Engineer: This site on a DUF4261 domain-containing protein from Paenibacillus mixes aromatic and aliphatic side chains with charged ones. How can a nanobody cover the greasy parts while satisfying their polar neighbours?

The target is: MGQELVNQIDTTYSVELLFEEVPIVDVDKIAKDLFRNFGINIVLNNDDNEVVIITFTDYQVEIQEGVILNVQYIFNRSYSQVDNKRIAPALQQTWDFEKANETVCRAKYSCLLSDVFASQLDYRSRVELFNIVLLTILKNTNCIAVNWKSSQKISDPESFISRFENGEYLNGALNVRMFKLEQTNDEMIMDTVGLSGLGLPDIQCRFNNITSSEIASLLYGYGNYIFENGDIFEDGDSLDGTGEIQKWICKREMSLLNPKRVVLNIKPQK

The starting nanobody is: EVQLVESGGGVVQPGGSLRLSCVASRIPSRLGYLAWYRQTPGNQRDWLATILFRNIANYADSVKGRFTVSRDNAKNTVYLQMNSLRPEDTALYYCRDTVRDYWGQGTLVTVSS

Modelled complex:
């Protein structure tokens, strides 16, 4: 990636699984369901009471010339106490989970699910595998909330399952955030979070006198489009609008918001 | 509502080939999570093959190397190409949406001389 503005791919992709009661996780049932429903073959190393290593024998990556490894996930069954301060930023930018605050307040335990050696997979396959594993875990556990580290949002397990069933494959992996810019006349900024860790640009829009619902529609729409088609937009490209503004112009730049990353900044075409 | 319709079954001699089709209607998204199963009388449905959203295909050991699953998104169709058929492949073949748990009605394959 010489001098181009591109995002670095995250070496791990992780979620926290939150539980009200001591987690009950039947890893053998999860393995059976992965195989029976998706034909995914795994080898479990669960000799450690705290950590399960899940090796995906059909998913291989080359980490350097001649070195081929299987993709692995780590599921940490050694649950931690929930730290509400750590979770608060995701709660503030969670818009599709009405009882998120109440639910997270009930959470007493967390388990971590992370991929390992998966950053070399095609990013679409990486997210697909992660979603399938997460879906299978959620159907087989008493998890009450999912904290997405990459997209900085909290998911309701029942809603994640239902939306995945309806083909919304980024319903946890992609988030749209909204902030009011201080010391401005009602100026807002909205962005996507979740694409930059996959090596794609997120989308950013600074605006006024436009409804946030129109911008949200635009950002979710083009965020999904970028995920499906890759990093295909060039500076000056025109994007179709989803509301009153018919055309938008994009420019690749560093984000105005944290985390600092490469984004496609969009604004109305004159 | 999702509707899955299998077709392409029939009678074939050992060593022969068939291609089964599964056409999906009213799917809100792409055909990422369809799988093929088969069933003989008095037995459970056995998983055969799954095609994932990114064209990664997984196969049961009993059919690996003989069966190939593929997808045509433009036609909302998943295919099962079955080669080197054996009498023990005789069964009712189903496609299933493994996420939503919808099943087709099945298509019969008979392999006999």
């Amino acid at each position: 990636m010489g001098q181009e503005l591109v995002n670095q791919i995250d070496t791990t992709y992780s979620v926290e699984l939150l539980f009200e009661e001591v987690p009950i996780v039947d890893v053998d049932k999860i393995a059976k369901d992965l195989f029976r429903n998706f034909g995914i073959n795994i080898v479990l190393n669960n000799d450690d009471n705290e950590v399960v290593i899940i090796t995906f024998t059909d998913y291989q990556v080359e980490i350097q010339e001649g070195v081929i490894l299987n993709v692995q996930y780590i599921f940490n069954r050694s649950y931690s106490q929930v730290d509400n301060k750590r979770i608060a930023p995701a709660l503030q930018q969670t818009w599709d989970f009405e009882k998120a605050n109440e639910t997270v307040c009930r959470a007493k335990y967390s388990c971590l699910l992370s991929d390992v050696f998966a950053s070399q997979l095609d990013y679409r396959s990486r997210v697909e595998l992660f979603n399938i594993v997460l879906l299978t875990i959620l159907k087989n556990t008493n998890c009450i909330a999912v904290n997405w580290k990459s997209s900085q949002k909290i998911s309701d397990p029942e809603s994640f399952i239902s939306r995945f069933e309806n083909g919304e494959y980024l319903n946890g992996a992609l988030n749209v955030r909204m902030f009011k810019l201080e010391q401005t006349n009602d100026e807002m900024i909205m962005d996507t979070v979740g694409l930059s860790g996959l090596g794609l640009p997120d989308i950013q829009c600074r605006f006024n006198n436009i409804t946030s619902s129109e911008i949200a529609s635009l950002l979710y729409g083009y965020g999904n489009y970028i995920f499906e088609n890759g990093d295909i937009f060039e500076d000056g490209d025109s994007l179709d609008g989803t509301g009153e503004i018919q055309k938008w112009i994009c420019k690749r730049e560093m984000s105005l918001l944290n985390p600092k990353r490469v984004v496609l900044n969009i604004k109305p075409q004159k | 509502e999702v509707q899955l319709v299998e077709s392409g079954g029939g009678v074939v001699q050992p060593g022969g080939s068939l291609r089964l089709s599964c056409v999906a209607s009213r799917i809100p998204s792409r055909l990422g999570y369809l799988a093929w199963y088969r069933q003989t009388p008095g037995n459970q449905r056995d998983w055969l093959a799954t095609i994932l959203f990114r064209n990664i295909a997984n196969y049961a050991d009993s059919v690996k190397g003989r069966f190939t699953v593929s997808r045509d998104n433009a036609k909302n169709t998943v295919y099962l190409q079955m080669n080197s058929l054996r009498p023990e492949d005789t069964a009712l073949y189903y496609c299933r949406d493994t996420v939503r748990d919808y099943w087709g009605q099945g298509t019969l394959v008979t392999v006999s001389s």

Analyst: Every structure and binding outcome here is computed by a model rather than measured. Numbering is sequential along each chain, not an antibody scheme.

Engineer: The starting design has no reliable pose, so its contacts are unknown. Does p.Asn58Ile, in CDR2, weaken it?

Analyst: Yes, predicted binding is weaker. This design cannot be placed confidently either, so no contacts explain why. The start remains the running best.

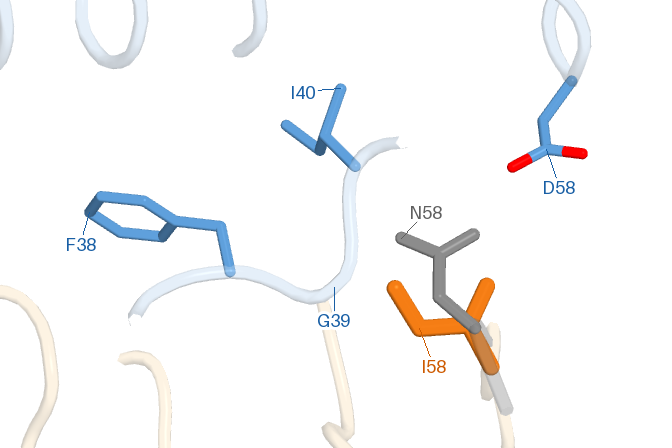
The p.Asn58Ile swap, old side chain gray and new orange, with target Phe38, Gly39, Ile40 and Asp58 in blue. Each close-up shows one of several predicted models, with close polar atoms joined by dashes; the text counts only contacts that most of the models share.

Engineer: With p.Phe53Arg and p.Ile56Leu in CDR2 instead, would you expect stronger or weaker binding?

Analyst: Stronger, in the prediction, and both carry forward. A credible pose appears: binder Arg53 makes a backbone hydrogen bond to target Glu128, rests against target Tyr169 and forms a salt bridge with target Glu228. Binder Leu56 grazes target Ser125. A cation plausibly suits this acidic patch, though neither swap is isolated.

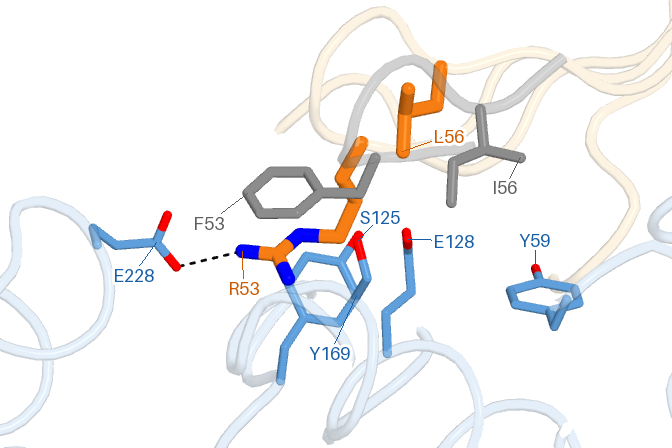
The p.Phe53Arg and p.Ile56Leu swaps, with target Ser125, Glu128, Tyr169 and Glu228.

Engineer: Binder Tyr33, in CDR1, lies against target Phe38, Ile132, Phe164 and Tyr169 and hydrogen-bonds to Glu128. Binder Asn58 bonds to the target's Phe38 backbone, and Arg53 holds that salt bridge. Do p.Tyr33Met, p.Arg53Ser and p.Asn58Leu make a better or worse binder?

Analyst: A far worse one is predicted, with no dependable pose. Removing several polar interactions together may be responsible.

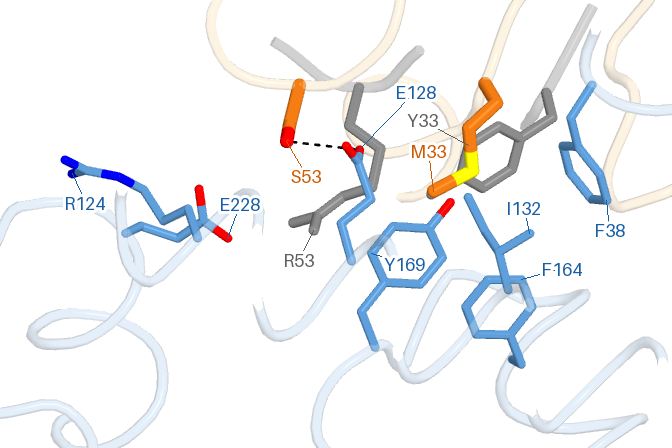
The p.Tyr33Met and p.Arg53Ser swaps, with target Phe38, Glu128, Tyr169 and Glu228.

Engineer: In CDR3, Val99 touches target Phe38, Leu135, Phe164 and Glu165, with a backbone hydrogen bond to Lys139. Does p.Val99Ile weaken binding?

Analyst: No, modelled binding is about the same, so the running best stands. Isoleucine retains only target Phe38, Phe164 and Glu165; its extra carbon apparently buys nothing.

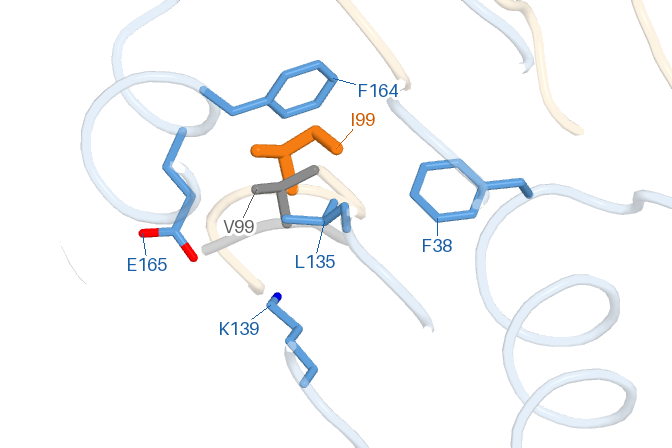
The p.Val99Ile swap, with target Phe38, Leu135, Lys139, Phe164 and Glu165.

Engineer: CDR2's Thr50 bonds to the target's Asn37 backbone and touches Phe38, while CDR3's Thr98 leans on target Asn37. Would p.Thr50Val with p.Thr98Tyr be stronger or weaker?

Analyst: Much weaker, by prediction, and the pose becomes uncertain. The lost hydroxyl at binder position 50 or the bulky ring at 98 could be the cause.

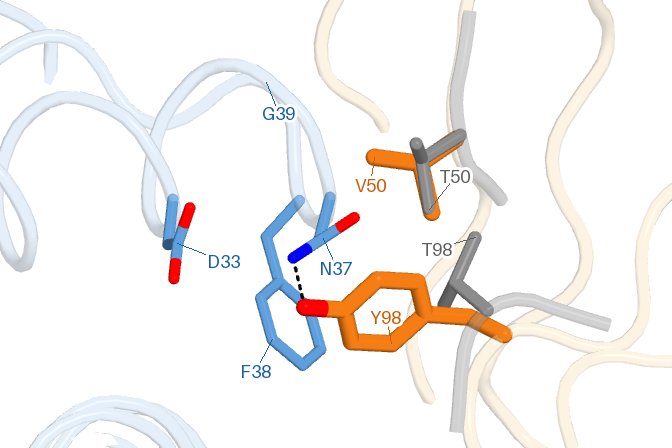
The p.Thr50Val and p.Thr98Tyr swaps, with target Asp33, Asn37, Phe38 and Gly39.

Engineer: CDR3's Arg100 touches target Glu165 and bonds to its backbone. Is p.Arg100Leu, together with p.Thr98Lys beside target Asn37, better or worse?

Analyst: Far worse, as computed, without a trustworthy pose. Lysine may fit poorly, or arginine's hydrogen bond may be missed. Neither swap is kept.

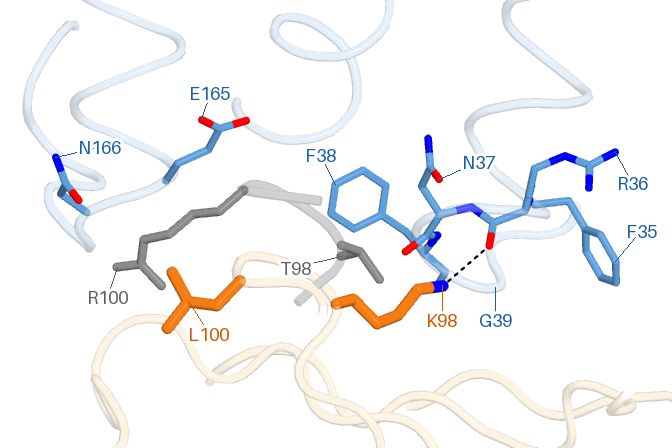
The p.Thr98Lys and p.Arg100Leu swaps, with target Asn37, Phe38 and Glu165.

Engineer: In CDR2, Arg54 sits against the like-charged target Arg124, Ala57 has no steady partner, and Asn58 meets target Phe38 and Gly39. Do p.Arg54Phe, p.Ala57Thr and p.Asn58Ser weaken binding?

Analyst: No, predicted binding is far stronger, and all three join the running best. Binder Phe54 nestles among target Arg124, Glu128, Tyr169 and Phe227, with backbone hydrogen bonds to Ser125 and Glu128. Binder Thr57 brushes target Asp58 and Tyr59, and binder Ser58 bonds to the target's Gly39 backbone. Binder Arg53 loses its salt bridge. Trading charge repulsion for aromatic packing probably helps, but the credit cannot be divided.

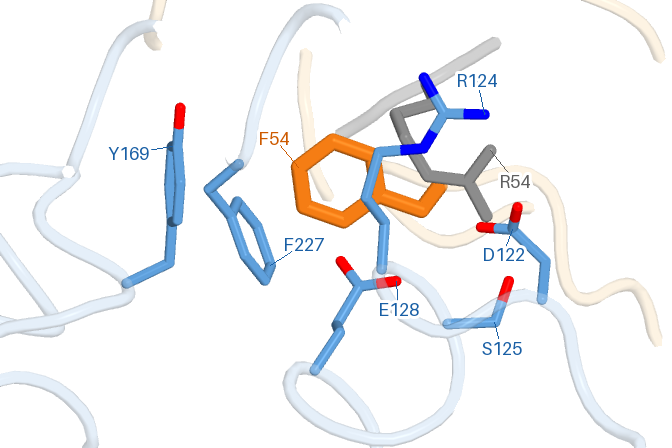
The p.Arg54Phe swap, with target Arg124, Ser125, Glu128, Tyr169 and Phe227.

Engineer: Binder Tyr33 now touches target Phe38, Glu128, Ile132 and Phe164, and binder Ser58 meets target Gly39 and Asp58. Would you call p.Tyr33Lys with p.Ser58Tyr stronger or weaker?

Analyst: Much weaker in the model, with no convincing pose, so both are dropped. A charge among hydrophobic residues, or a large ring against the target's backbone, could be costly.

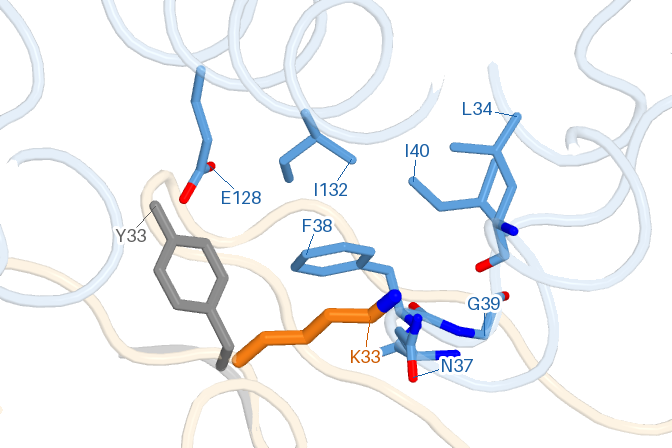
The p.Tyr33Lys swap laid onto the earlier design's pose, with target Phe38, Glu128 and Ile132.

Engineer: CDR3's Arg96 hydrogen-bonds to the backbone of target Arg36. Does p.Arg96Ser make the binder better or worse?

Analyst: Better, by prediction, and it carries forward. Serine has no lasting target contact, but binder Thr98 takes over the bond to that backbone, while binder Tyr33 loses some packing. The loop may settle differently; the contacts don't clearly explain the gain.

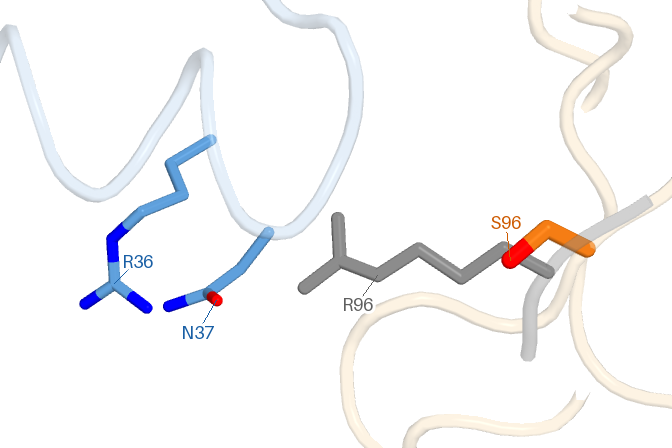
The p.Arg96Ser swap, with target Arg36 and Asn37.

Engineer: That leaves binder Tyr33 against target Phe38 and bonded to the target's Asn37 backbone. Does p.Tyr33Val weaken binding?

Analyst: No, computed binding is stronger, making this the running best. Valine keeps target Phe38 without the hydrogen bond, and binder Val99 gains contact with target Glu165. A compact hydrophobic group seems sufficient here.

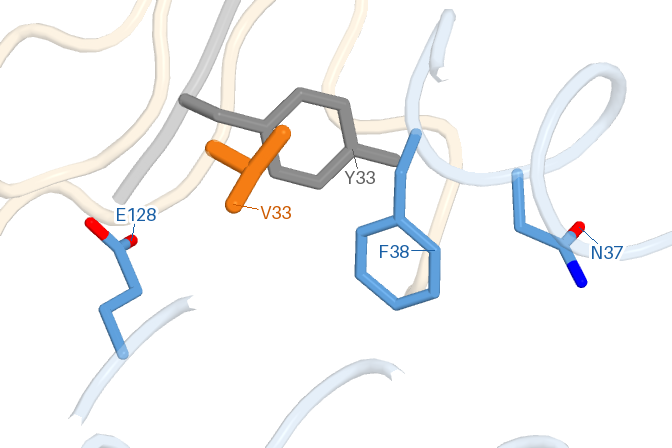
The p.Tyr33Val swap, with target Asn37, Phe38 and Glu128.

Engineer: Binder Phe54 lies among target Arg124, Glu128, Tyr169 and Phe227, and binder Arg100 still bonds to target Glu165. Would p.Phe54Tyr with p.Arg100Gly be stronger or weaker?

Analyst: Neither; predicted binding is comparable, and the running best stays. Tyrosine preserves the ring's contacts and adds a hydrogen bond to target Glu228, while glycine loses hold of the target. The effects may cancel, or both may be small.

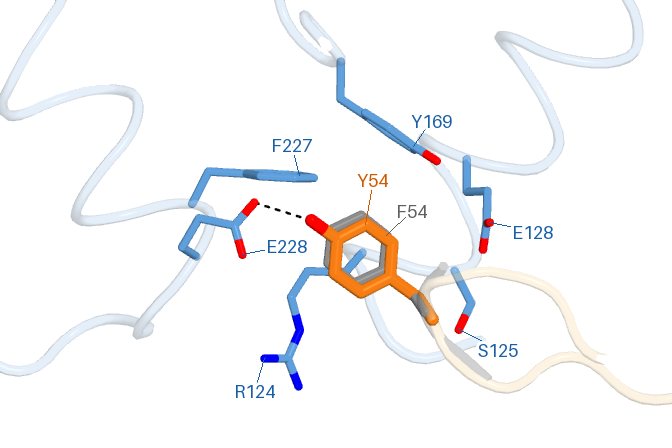
The p.Phe54Tyr swap, with target Arg124, Tyr169, Phe227 and Glu228.

Engineer: Binder Arg53 retains its backbone bond to target Glu128 and its contact with Tyr169. How do you assess p.Arg53His, better or worse?

Analyst: Comparable, as modelled, so arginine stays. Histidine makes both contacts too, suggesting that they don't require arginine.

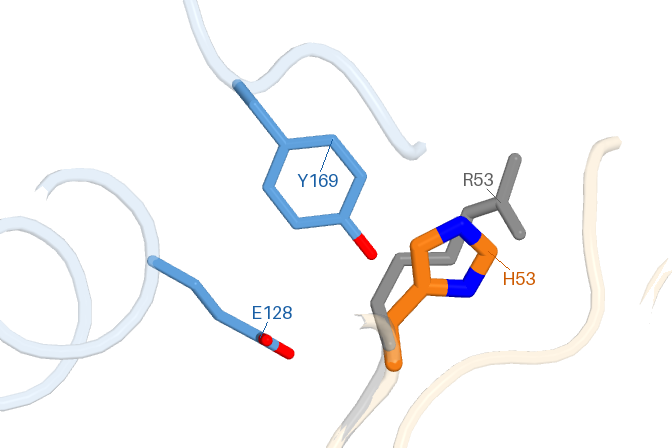
The p.Arg53His swap, with target Glu128 and Tyr169.

Engineer: Binder Thr98 now bonds to the target's Asn37 backbone, and binder Val99 touches target Phe38 and Glu165. Do p.Thr98Ser and p.Val99Leu weaken binding?

Analyst: No, it is predicted to strengthen, and both are kept. Serine rests on target Asn37, and leucine on target Asn37 and Phe38. The pair may fit this helix end more comfortably, though the contacts alone don't establish why.

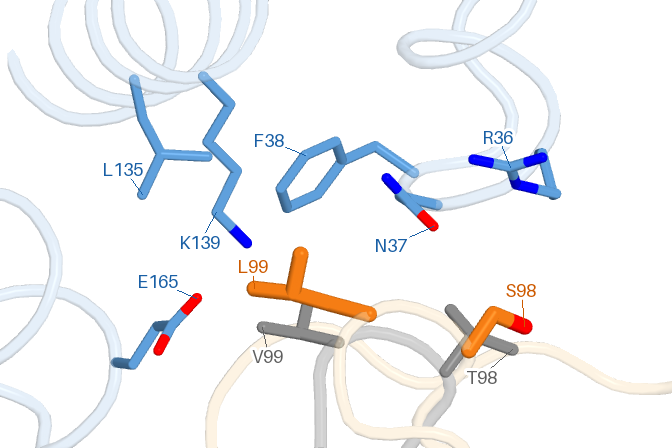
The p.Thr98Ser and p.Val99Leu swaps, with target Asn37, Phe38 and Glu165.

Engineer: Neither CDR1's Pro28 nor CDR3's Ser96 steadily touches the target. Would p.Pro28Asp with p.Ser96Arg be stronger or weaker?

Analyst: Neither; expected binding is similar, so they are not adopted. Binder Asp28 finds no steady partner, and Arg96 regains the backbone of target Arg36. Arginine at 96 therefore isn't clearly harmful in every setting.

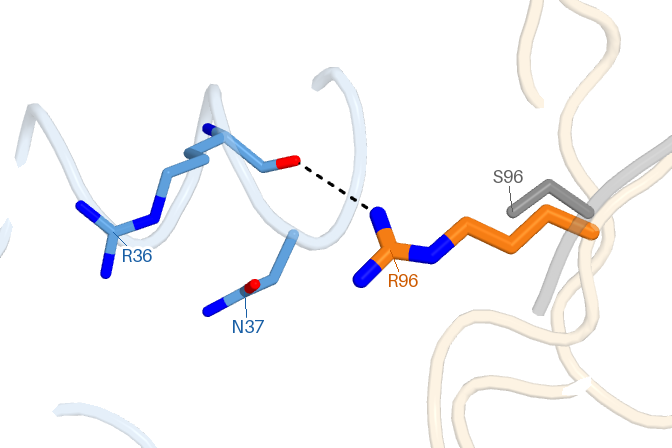
The p.Ser96Arg swap, with target Arg36 and Asn37.

Engineer: Which design is best overall?

Analyst: The one carrying p.Tyr33Val, p.Phe53Arg, p.Arg54Phe, p.Ile56Leu, p.Ala57Thr, p.Asn58Ser, p.Arg96Ser, p.Thr98Ser and p.Val99Leu. It is predicted to bind far better than the start, with a confidently modelled interface.

Its sequence is: EVQLVESGGGVVQPGGSLRLSCVASRIPSRLGVLAWYRQTPGNQRDWLATILRFNLTSYADSVKGRFTVSRDNAKNTVYLQMNSLRPEDTALYYCSDSLRDYWGQGTLVTVSS

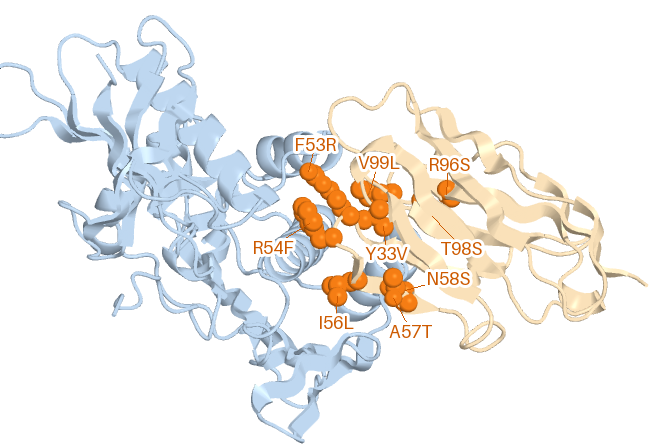
The whole final complex, target pale blue and binder pale orange, with side chains that differ from the start as orange spheres.

Engineer: What does this target want from a binder?

Analyst: The predictions favor an interface led by CDR2. That means an aromatic ring at 54 beside target Arg124, Tyr169 and Phe227, and leucines at 52 and 56 along the target helix bearing Leu129 and Ile132. At 53, histidine is tolerated, while arginine pairs with target Glu228 again in the final design.

Around target Phe38 and Gly39, they favor hydrophobic cover from binder Val33, Leu99 and framework Trp47, with small hydroxyl-bearing residues at 50, 58 and 98. Binder Arg100 reaches the target's Glu165 backbone, and serine suffices at 96.

They suggest avoiding a positive charge at 54, lysine at 33 or 98, and bulky replacements at 58 or 98, though most of those warnings rest on combined swaps.